User: The target is a bacterial endonuclease with this sequence: MYFAYVLKNKNSGKYYHGHTDNLARRLFEHNEEKRHYAGVRGPWEIVYYEEFSTRSEAMEREKFFKGGSGREFLKNILNK

The starting binder is a nanobody with this one: DVQLVESGGGLVQPGGSLRLSCAASGRTFSTADMGWFRQAPGKEREFVVAIGGSGIILDAVSLEGRFTISRDNAKNTVYLQINSLRPEDTAVYYCASDSNGRSGGSIYDDYYKYWGQGTLVTVSS

Structure prediction before any mutation:
Amino acid sequence: MYFAYVLKNKNSGKYYHGHTDNLARRLFEHNEEKRHYAGVRGPWEIVYYEEFSTRSEAMEREKFFKGGSGREFLKNILNK
Amino acid sequence: DVQLVESGGGLVQPGGSLRLSCAASGRTFSTADMGWFRQAPGKEREFVVAIGGSGIILDAVSLEGRFTISRDNAKNTVYLQINSLRPEDTAVYYCASDSNGRSGGSIYDDYYKYWGQGTLVTVSS
Repeated sequence: MYFAYVLKNKNSGKYYHGHTDNLARRLFEHNEEKRHYAGVRGPWEIVYYEEFSTRSEAMEREKFFKGGSGREFLKNILNK
Repeated sequence: DVQLVESGGGLVQPGGSLRLSCAASGRTFSTADMGWFRQAPGKEREFVVAIGGSGIILDAVSLEGRFTISRDNAKNTVYLQINSLRPEDTAVYYCASDSNGRSGGSIYDDYYKYWGQGTLVTVSS
């Protein structure tokens, strides 16, 4: 089971897009004190995710989120 | 179409507990992503907790784990257990669903297509 996910930084409001086979572990890794993602430290929260049978599907969905159409899709469902 | 009916609201004392129910019906029910939102008087609707079709739970960190979601697929029902109730928990509680067949979840209300009419929870002060 694989996930394409979106995090929001609680302090900066910045978004991060990723894929993983374990959402809880990945969120913990993003929130480790010494870690920086997109140049920003935690805390991060999961604001959206989708579930897939294969890693390739989750990777393709992550690529979609990072593109123009994906950003528009996320804007519509993330109330942005 | 999915229909959602909330129940279990009422008047409770501070520190008390309450269990809300959301009965779901419709063609696309079986793997629906389900969420609980609430709206206090004069405030915007806010996210409480959600459960995806696969059982992944998203919860609002600000609510300090006092709100627990569970799902009973045999009864097509999700539950919201509210513990250690406070006066600020007074609100209309809404059940929401996105029944597009894809397992996922969001803390944002624009993700959810179907909404119940709400059930009122009042915590006396």

Where does it sit?

Expert: It lies along the target strand from I46 to E51. In CDR3, the backbones of S103, G105 and I107 pair with target E51, Y49 and V47, like an extra strand of a sheet. Binder Y108, D110 and Y111 reach toward target I77 to N79, around a helix end, while I56 and L58 in CDR2 flank target Y49. Numbering is sequential along each chain, not an antibody scheme. All structures and outcomes here are computed predictions about the interface, not measurements.

User: What happens to the starting design with G105A, I107E and D109G?

Expert: Computed binding goes down sharply, and no reliable pose emerges. Binder G105 and I107 both pair with the target strand, while D109 only grazes target N79. Putting a charge against the hydrophobic target V47 is a plausible cost, but the mutations cannot be separated. The start remains the working design.

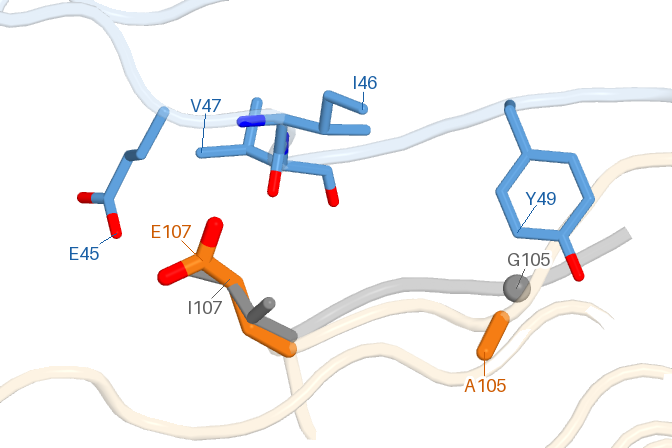
I107E and G105A are overlaid on the earlier pose near target V47 and Y49, with old side chains gray, new ones orange and target residues blue. These views use one predicted model apiece and draw its polar contacts as dashes; some don't hold up in repeat predictions, and the text doesn't count them.

User: And G52H, G105A and Y108T?

Expert: Again computed binding falls a long way, without a dependable pose. Threonine may be too short to replace Y108 against target V47 and L78, and histidine adds bulk at binder position 52, beside target Y49. Both mutants so far share G105A, but neither tests it alone.

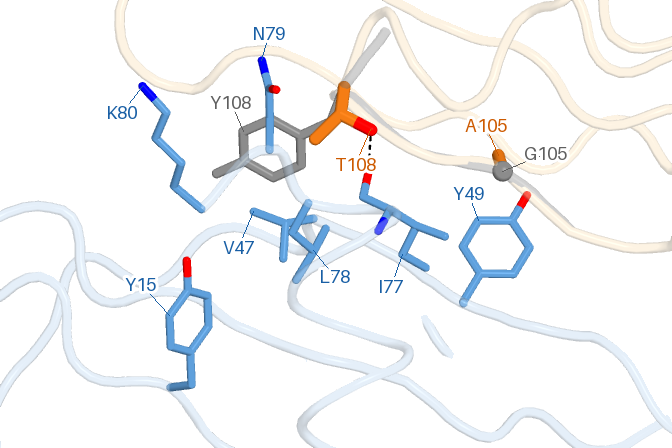
Y108T and G105A appear with target V47, Y49 and L78.

User: What about S103R, I107V and D110N?

Expert: Computed binding goes up, and this becomes the working design. Binder R103 loses serine's side-chain hydrogen bond to target E51 but keeps the backbone pairing and packing. V107 holds target V47 as isoleucine does. N110 still rests on target I77 and adds hydrogen bonds to the backbone of N76 and N79. An amide can donate to the exposed carbonyls at a helix end, which aspartate cannot, so that may contribute to the shared gain.

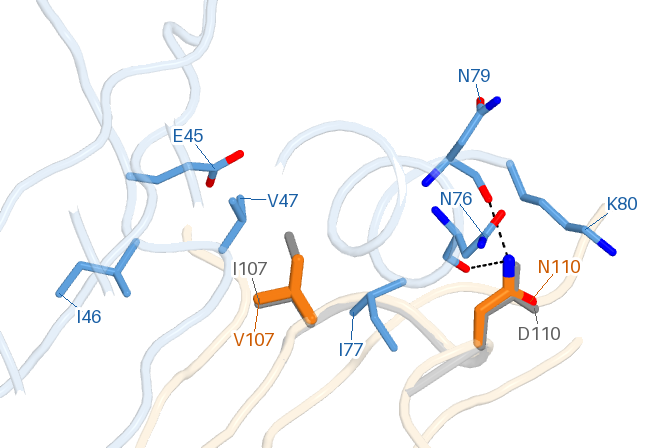
D110N and I107V are shown with target V47, N76, I77 and N79.

User: How does that design respond to I57P, G104A and G105A?

Expert: The trio sends computed binding up and is carried into the working design. Binder A104 trades glycine's hydrogen bond to target Y49 for packing on Y48 and E50. A105 keeps its backbone pairing with target Y49 and now also leans against it. Methyl groups may fill small gaps while stiffening the loop, and G105A is evidently acceptable in this company.

P57 makes no lasting target contact, but nearby the backbones of binder G52, S54 and I56 gain hydrogen bonds to target Y49 or E51. Binder I56 loses target L23, and S106 loses its bond to target V47.

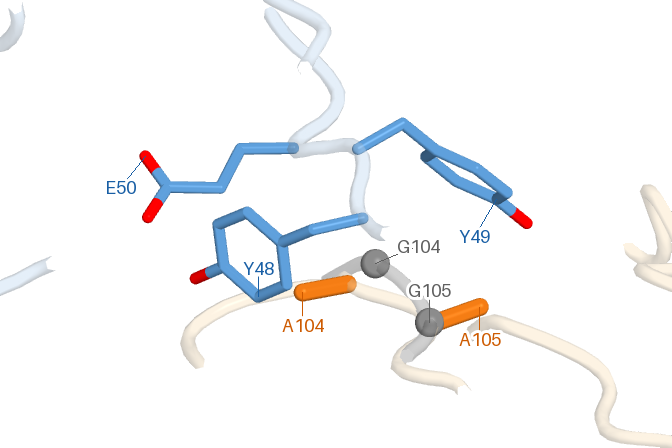
G104A and G105A are drawn beside target Y48, Y49 and E50.

User: What do G52T, S106G and Y111H do?

Expert: They bring computed binding down steeply. Binder T52 gains packing and a hydrogen bond at target E51, but the backbone bonds from binder positions 52 and 54 go. G106 and H111 only brush target Y48, where serine and tyrosine sit snugly, and H111 also loosens from target I77. The new contacts apparently cannot cover those losses.

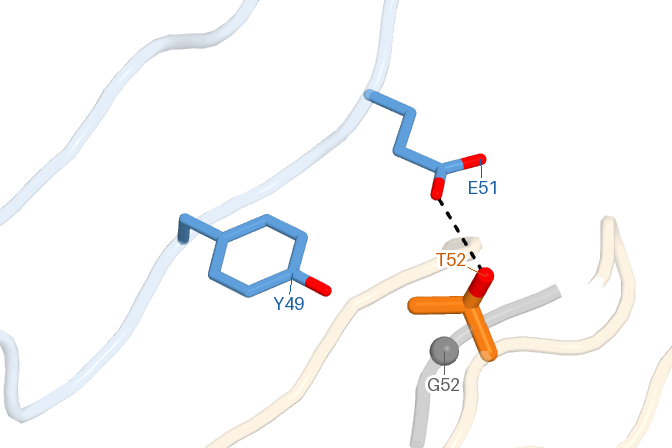
G52T is shown with target Y49 and E51.

User: Suppose the mutations are A105F, V107F and Y108R.

Expert: There is a large drop in computed binding, and the pose becomes uncertain. Binder A105 and V107 lie close against target Y49 and V47, so rings there might force the paired backbones apart. The mutant also gives up the Y108 ring over target V47, I77 and L78.

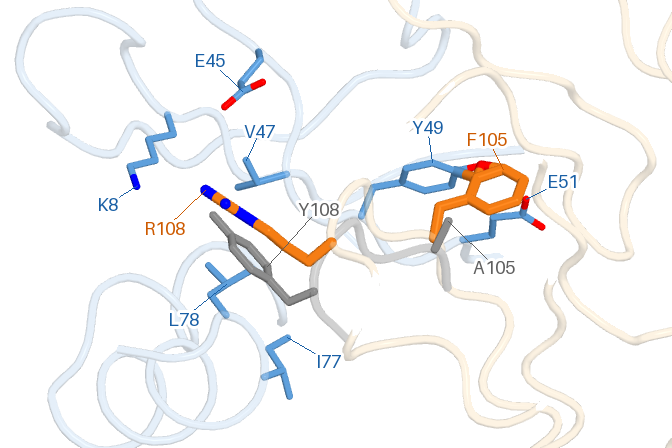
Y108R and A105F appear near target V47, Y49, I77 and L78.

User: How about A105Q, V107A and N110K?

Expert: Computed binding goes far down, with no trustworthy placement. Glutamine may crowd target Y49, alanine offers target V47 less surface, and lysine may not reproduce asparagine's bonds to the backbone of target N76 and N79. These are inferences from the working design's contacts.

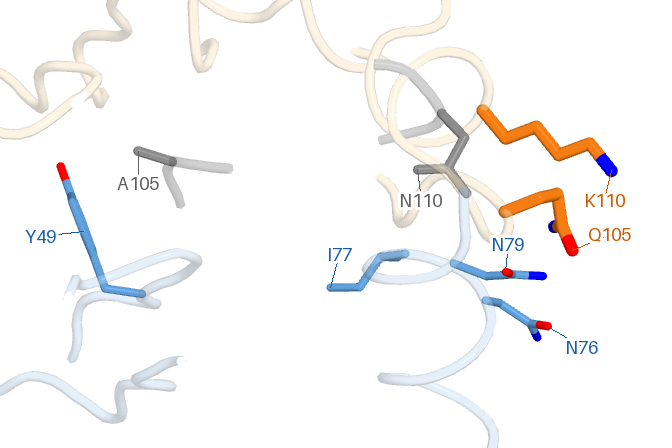
N110K and A105Q are overlaid on the earlier pose near target Y49, N76 and N79.

User: What comes of L58I, S106T and Y108P?

Expert: A heavy fall in computed binding. Binder I58 keeps target I46 and Y49 and adds Y48, while T106 gains a hydrogen bond to the backbone of target V47. However, P108 no longer covers V47, binder N110 slips off target I77, and binder Y111 leaves target Y48. Proline may reshape this stretch of CDR3, disturbing its neighbors.

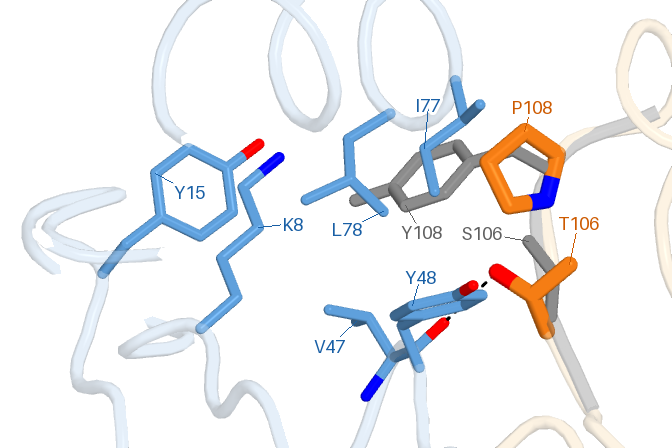
Y108P and S106T are drawn with target V47, Y48, I77 and L78.

User: And S54R, R103K and Y108R?

Expert: Computed binding goes down. Binder R54 reaches target M1 but loses serine's side-chain hydrogen bond to target E51. K103 keeps only the backbone pairing with E51. R108 stays against target I77 and L78 and bonds to the L78 backbone, yet leaves V47. Weaker contact at both ends of the target strand could explain the decline.

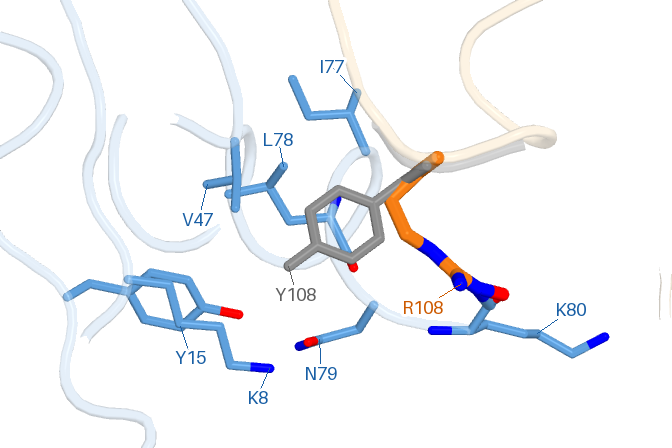
Y108R is shown among target V47, I77 and L78.

User: What is the effect of G55D, R102T and A105V?

Expert: This mutant lowers computed binding. In the working design, binder R102 forms a salt bridge with target E50 and lies against F73, despite the like charge of target R61 nearby. T102 has no steady contact, and neither does position 55 before or after. V105 keeps alanine's contacts, but binder G52 loses its bond to target Y49 and I56 its packing there. Both the missing arginine and crowding by valine could matter.

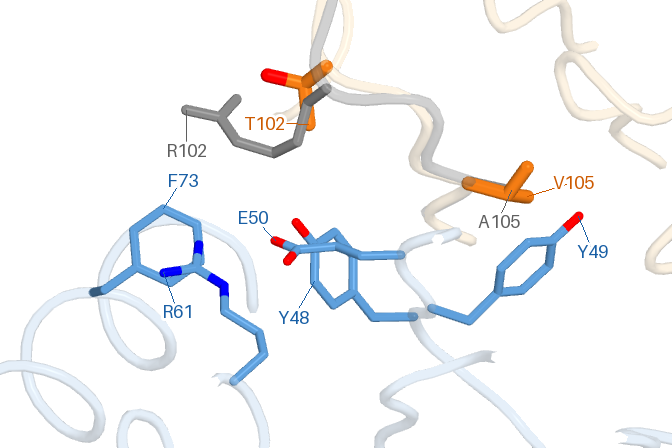
A105V and R102T appear with target Y49, E50, R61 and F73.

User: How do G52Q, L58V and A104V fare?

Expert: Computed binding drops greatly, and the prediction settles on no clear pose. Valine at binder 104 may be too wide between target Y48 and E50, and glutamine at 52 too large beside target Y49. Shortening binder L58 could also weaken its reach to target I46.

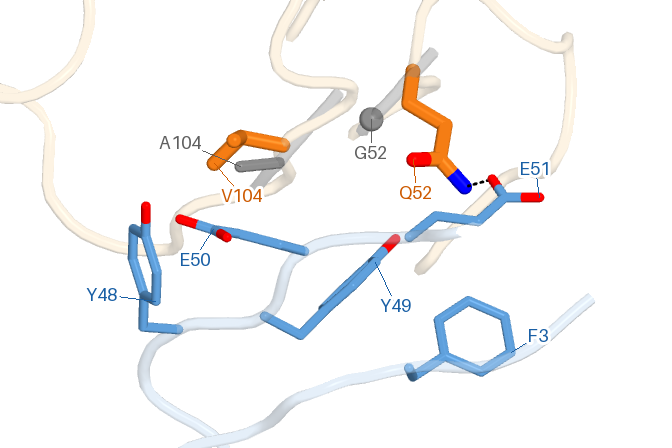
A104V and G52Q are drawn near target Y48, Y49, E50 and E51.

User: What about G52N, S106K and Y108W?

Expert: Down goes computed binding, by a wide margin. Binder N52 bonds to target E51, but, as with T52, the backbone bonds from positions 52 and 54 disappear. Binder R103 also stops packing on E51. K106 gains contact with target I77, including a backbone hydrogen bond, while W108 loses I77 and retains V47 and L78. The repeated pattern suggests that a side chain at 52 displaces CDR2.

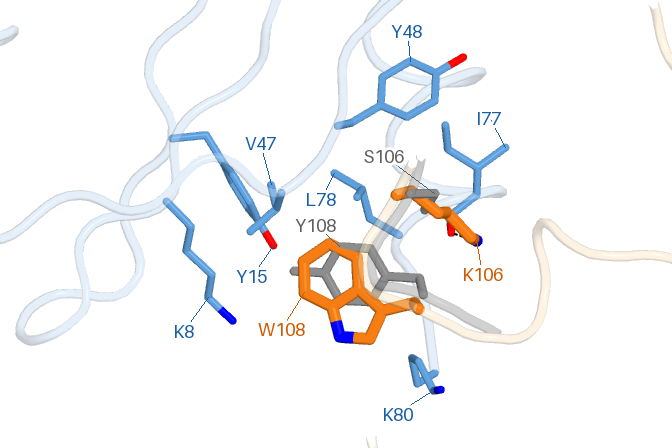
Y108W and S106K are shown with target V47, Y48, I77 and L78.

User: And R103S, Y108F and Y111D?

Expert: Computed binding is much lower, with no convincing pose. Serine at binder 103 pairs with target E51 in the starting design, and phenylalanine keeps the ring at 108. That makes Y111D the likeliest suspect, since it replaces a ring against target Y48 and I77 with a small charged group, though it is not tested alone.

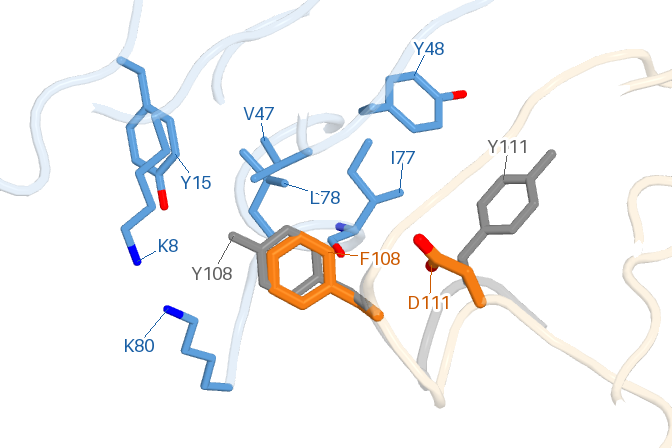
Y108F and Y111D appear beside target V47, Y48, I77 and L78.

User: What happens with I56V, R102S and A105N?

Expert: The mutant takes computed binding down substantially and cannot be placed with confidence. Serine at binder 102 cannot form the salt bridge to target E50. Valine at 56 offers less to target F3 and Y49, and asparagine at 105 may crowd the strand pairing.

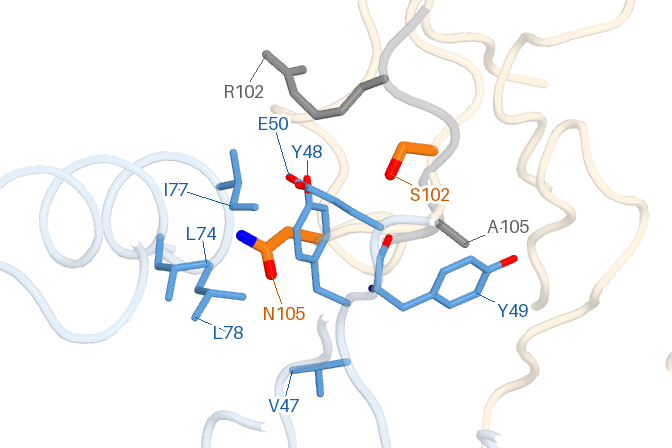
R102S and A105N are overlaid on the earlier pose near target Y48, Y49 and E50.

User: How about I51L, R103V and Y111R?

Expert: Computed binding declines. Binder L51, like isoleucine, only skims target Y49. V103 preserves the pairing and packing at target E51, which also gains a bond from the backbone of binder G53. But R111 loses target I77 and hardly meets Y48, and binder R102 leaves target F73. Those losses offer the more likely explanation.

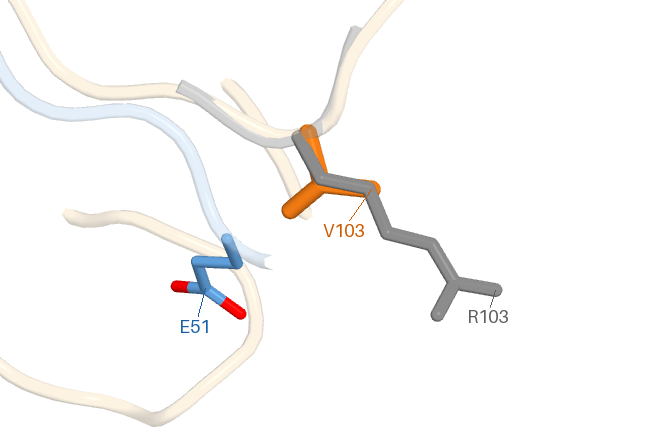
R103V is drawn with target E51.

User: And L58I, Y108R and Y111K?

Expert: Here computed binding goes down as well. Binder I58 retains target I46 and Y49, but R108 gives up target V47 and K111 has no persistent contact. Binder R102 again leaves target F73. Flexible, charged side chains seem poor substitutes for rings on this hydrophobic patch.

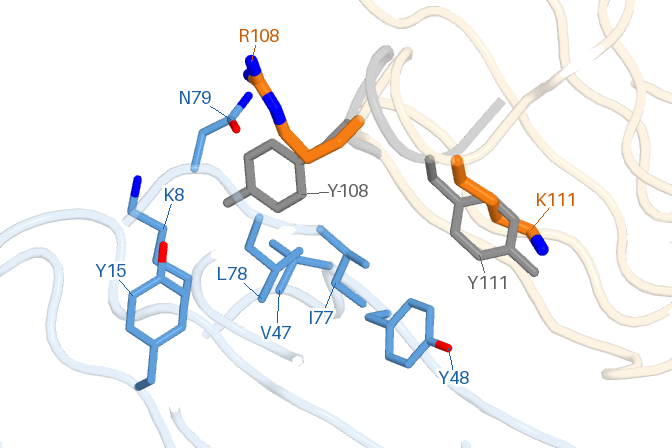
Y108R and Y111K are shown near target V47, Y48, I77 and L78.

User: Which design comes out best overall?

Expert: The working design, carrying I57P, S103R, G104A, G105A, I107V and D110N. Its computed binding is far above the start's, and its predicted interface is moderately confident. Its sequence is: DVQLVESGGGLVQPGGSLRLSCAASGRTFSTADMGWFRQAPGKEREFVVAIGGSGIPLDAVSLEGRFTISRDNAKNTVYLQINSLRPEDTAVYYCASDSNGRRAASVYDNYYKYWGQGTLVTVSS

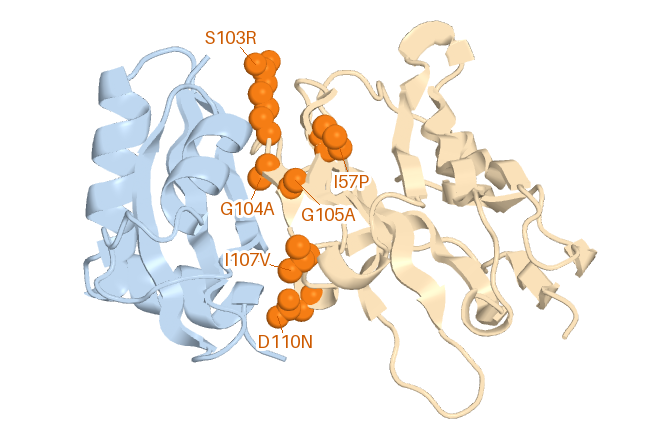
The whole final complex shows the target in pale blue, the binder in pale orange and the changed side chains as orange spheres.

User: So what does this target want from a binder?

Expert: The predictions favor backbone pairing from binder 103, 105 and 107 to target E51, Y49 and V47, with alanine at 104 and 105 and a modest hydrophobic side chain such as valine at 107. Arginine, serine and valine can all pair at 103. Toward the helix, they favor tyrosines at binder 108 and 111 covering target V47, Y48, I77 and L78, asparagine at 110 bonding to the target backbone, and arginine at 102 meeting target E50 and F73. In CDR2, they favor glycine at 52, serine at 54 bonding to target E51, and hydrophobic residues at 56 and 58 around target Y49.

The changes to avoid appear to be adding a side chain at binder 52, going larger than alanine at 104 or 105, shortening R102 and replacing either tyrosine. Because the mutations come in groups, these preferences are inferred from patterns across mutants, and real binding remains unknown.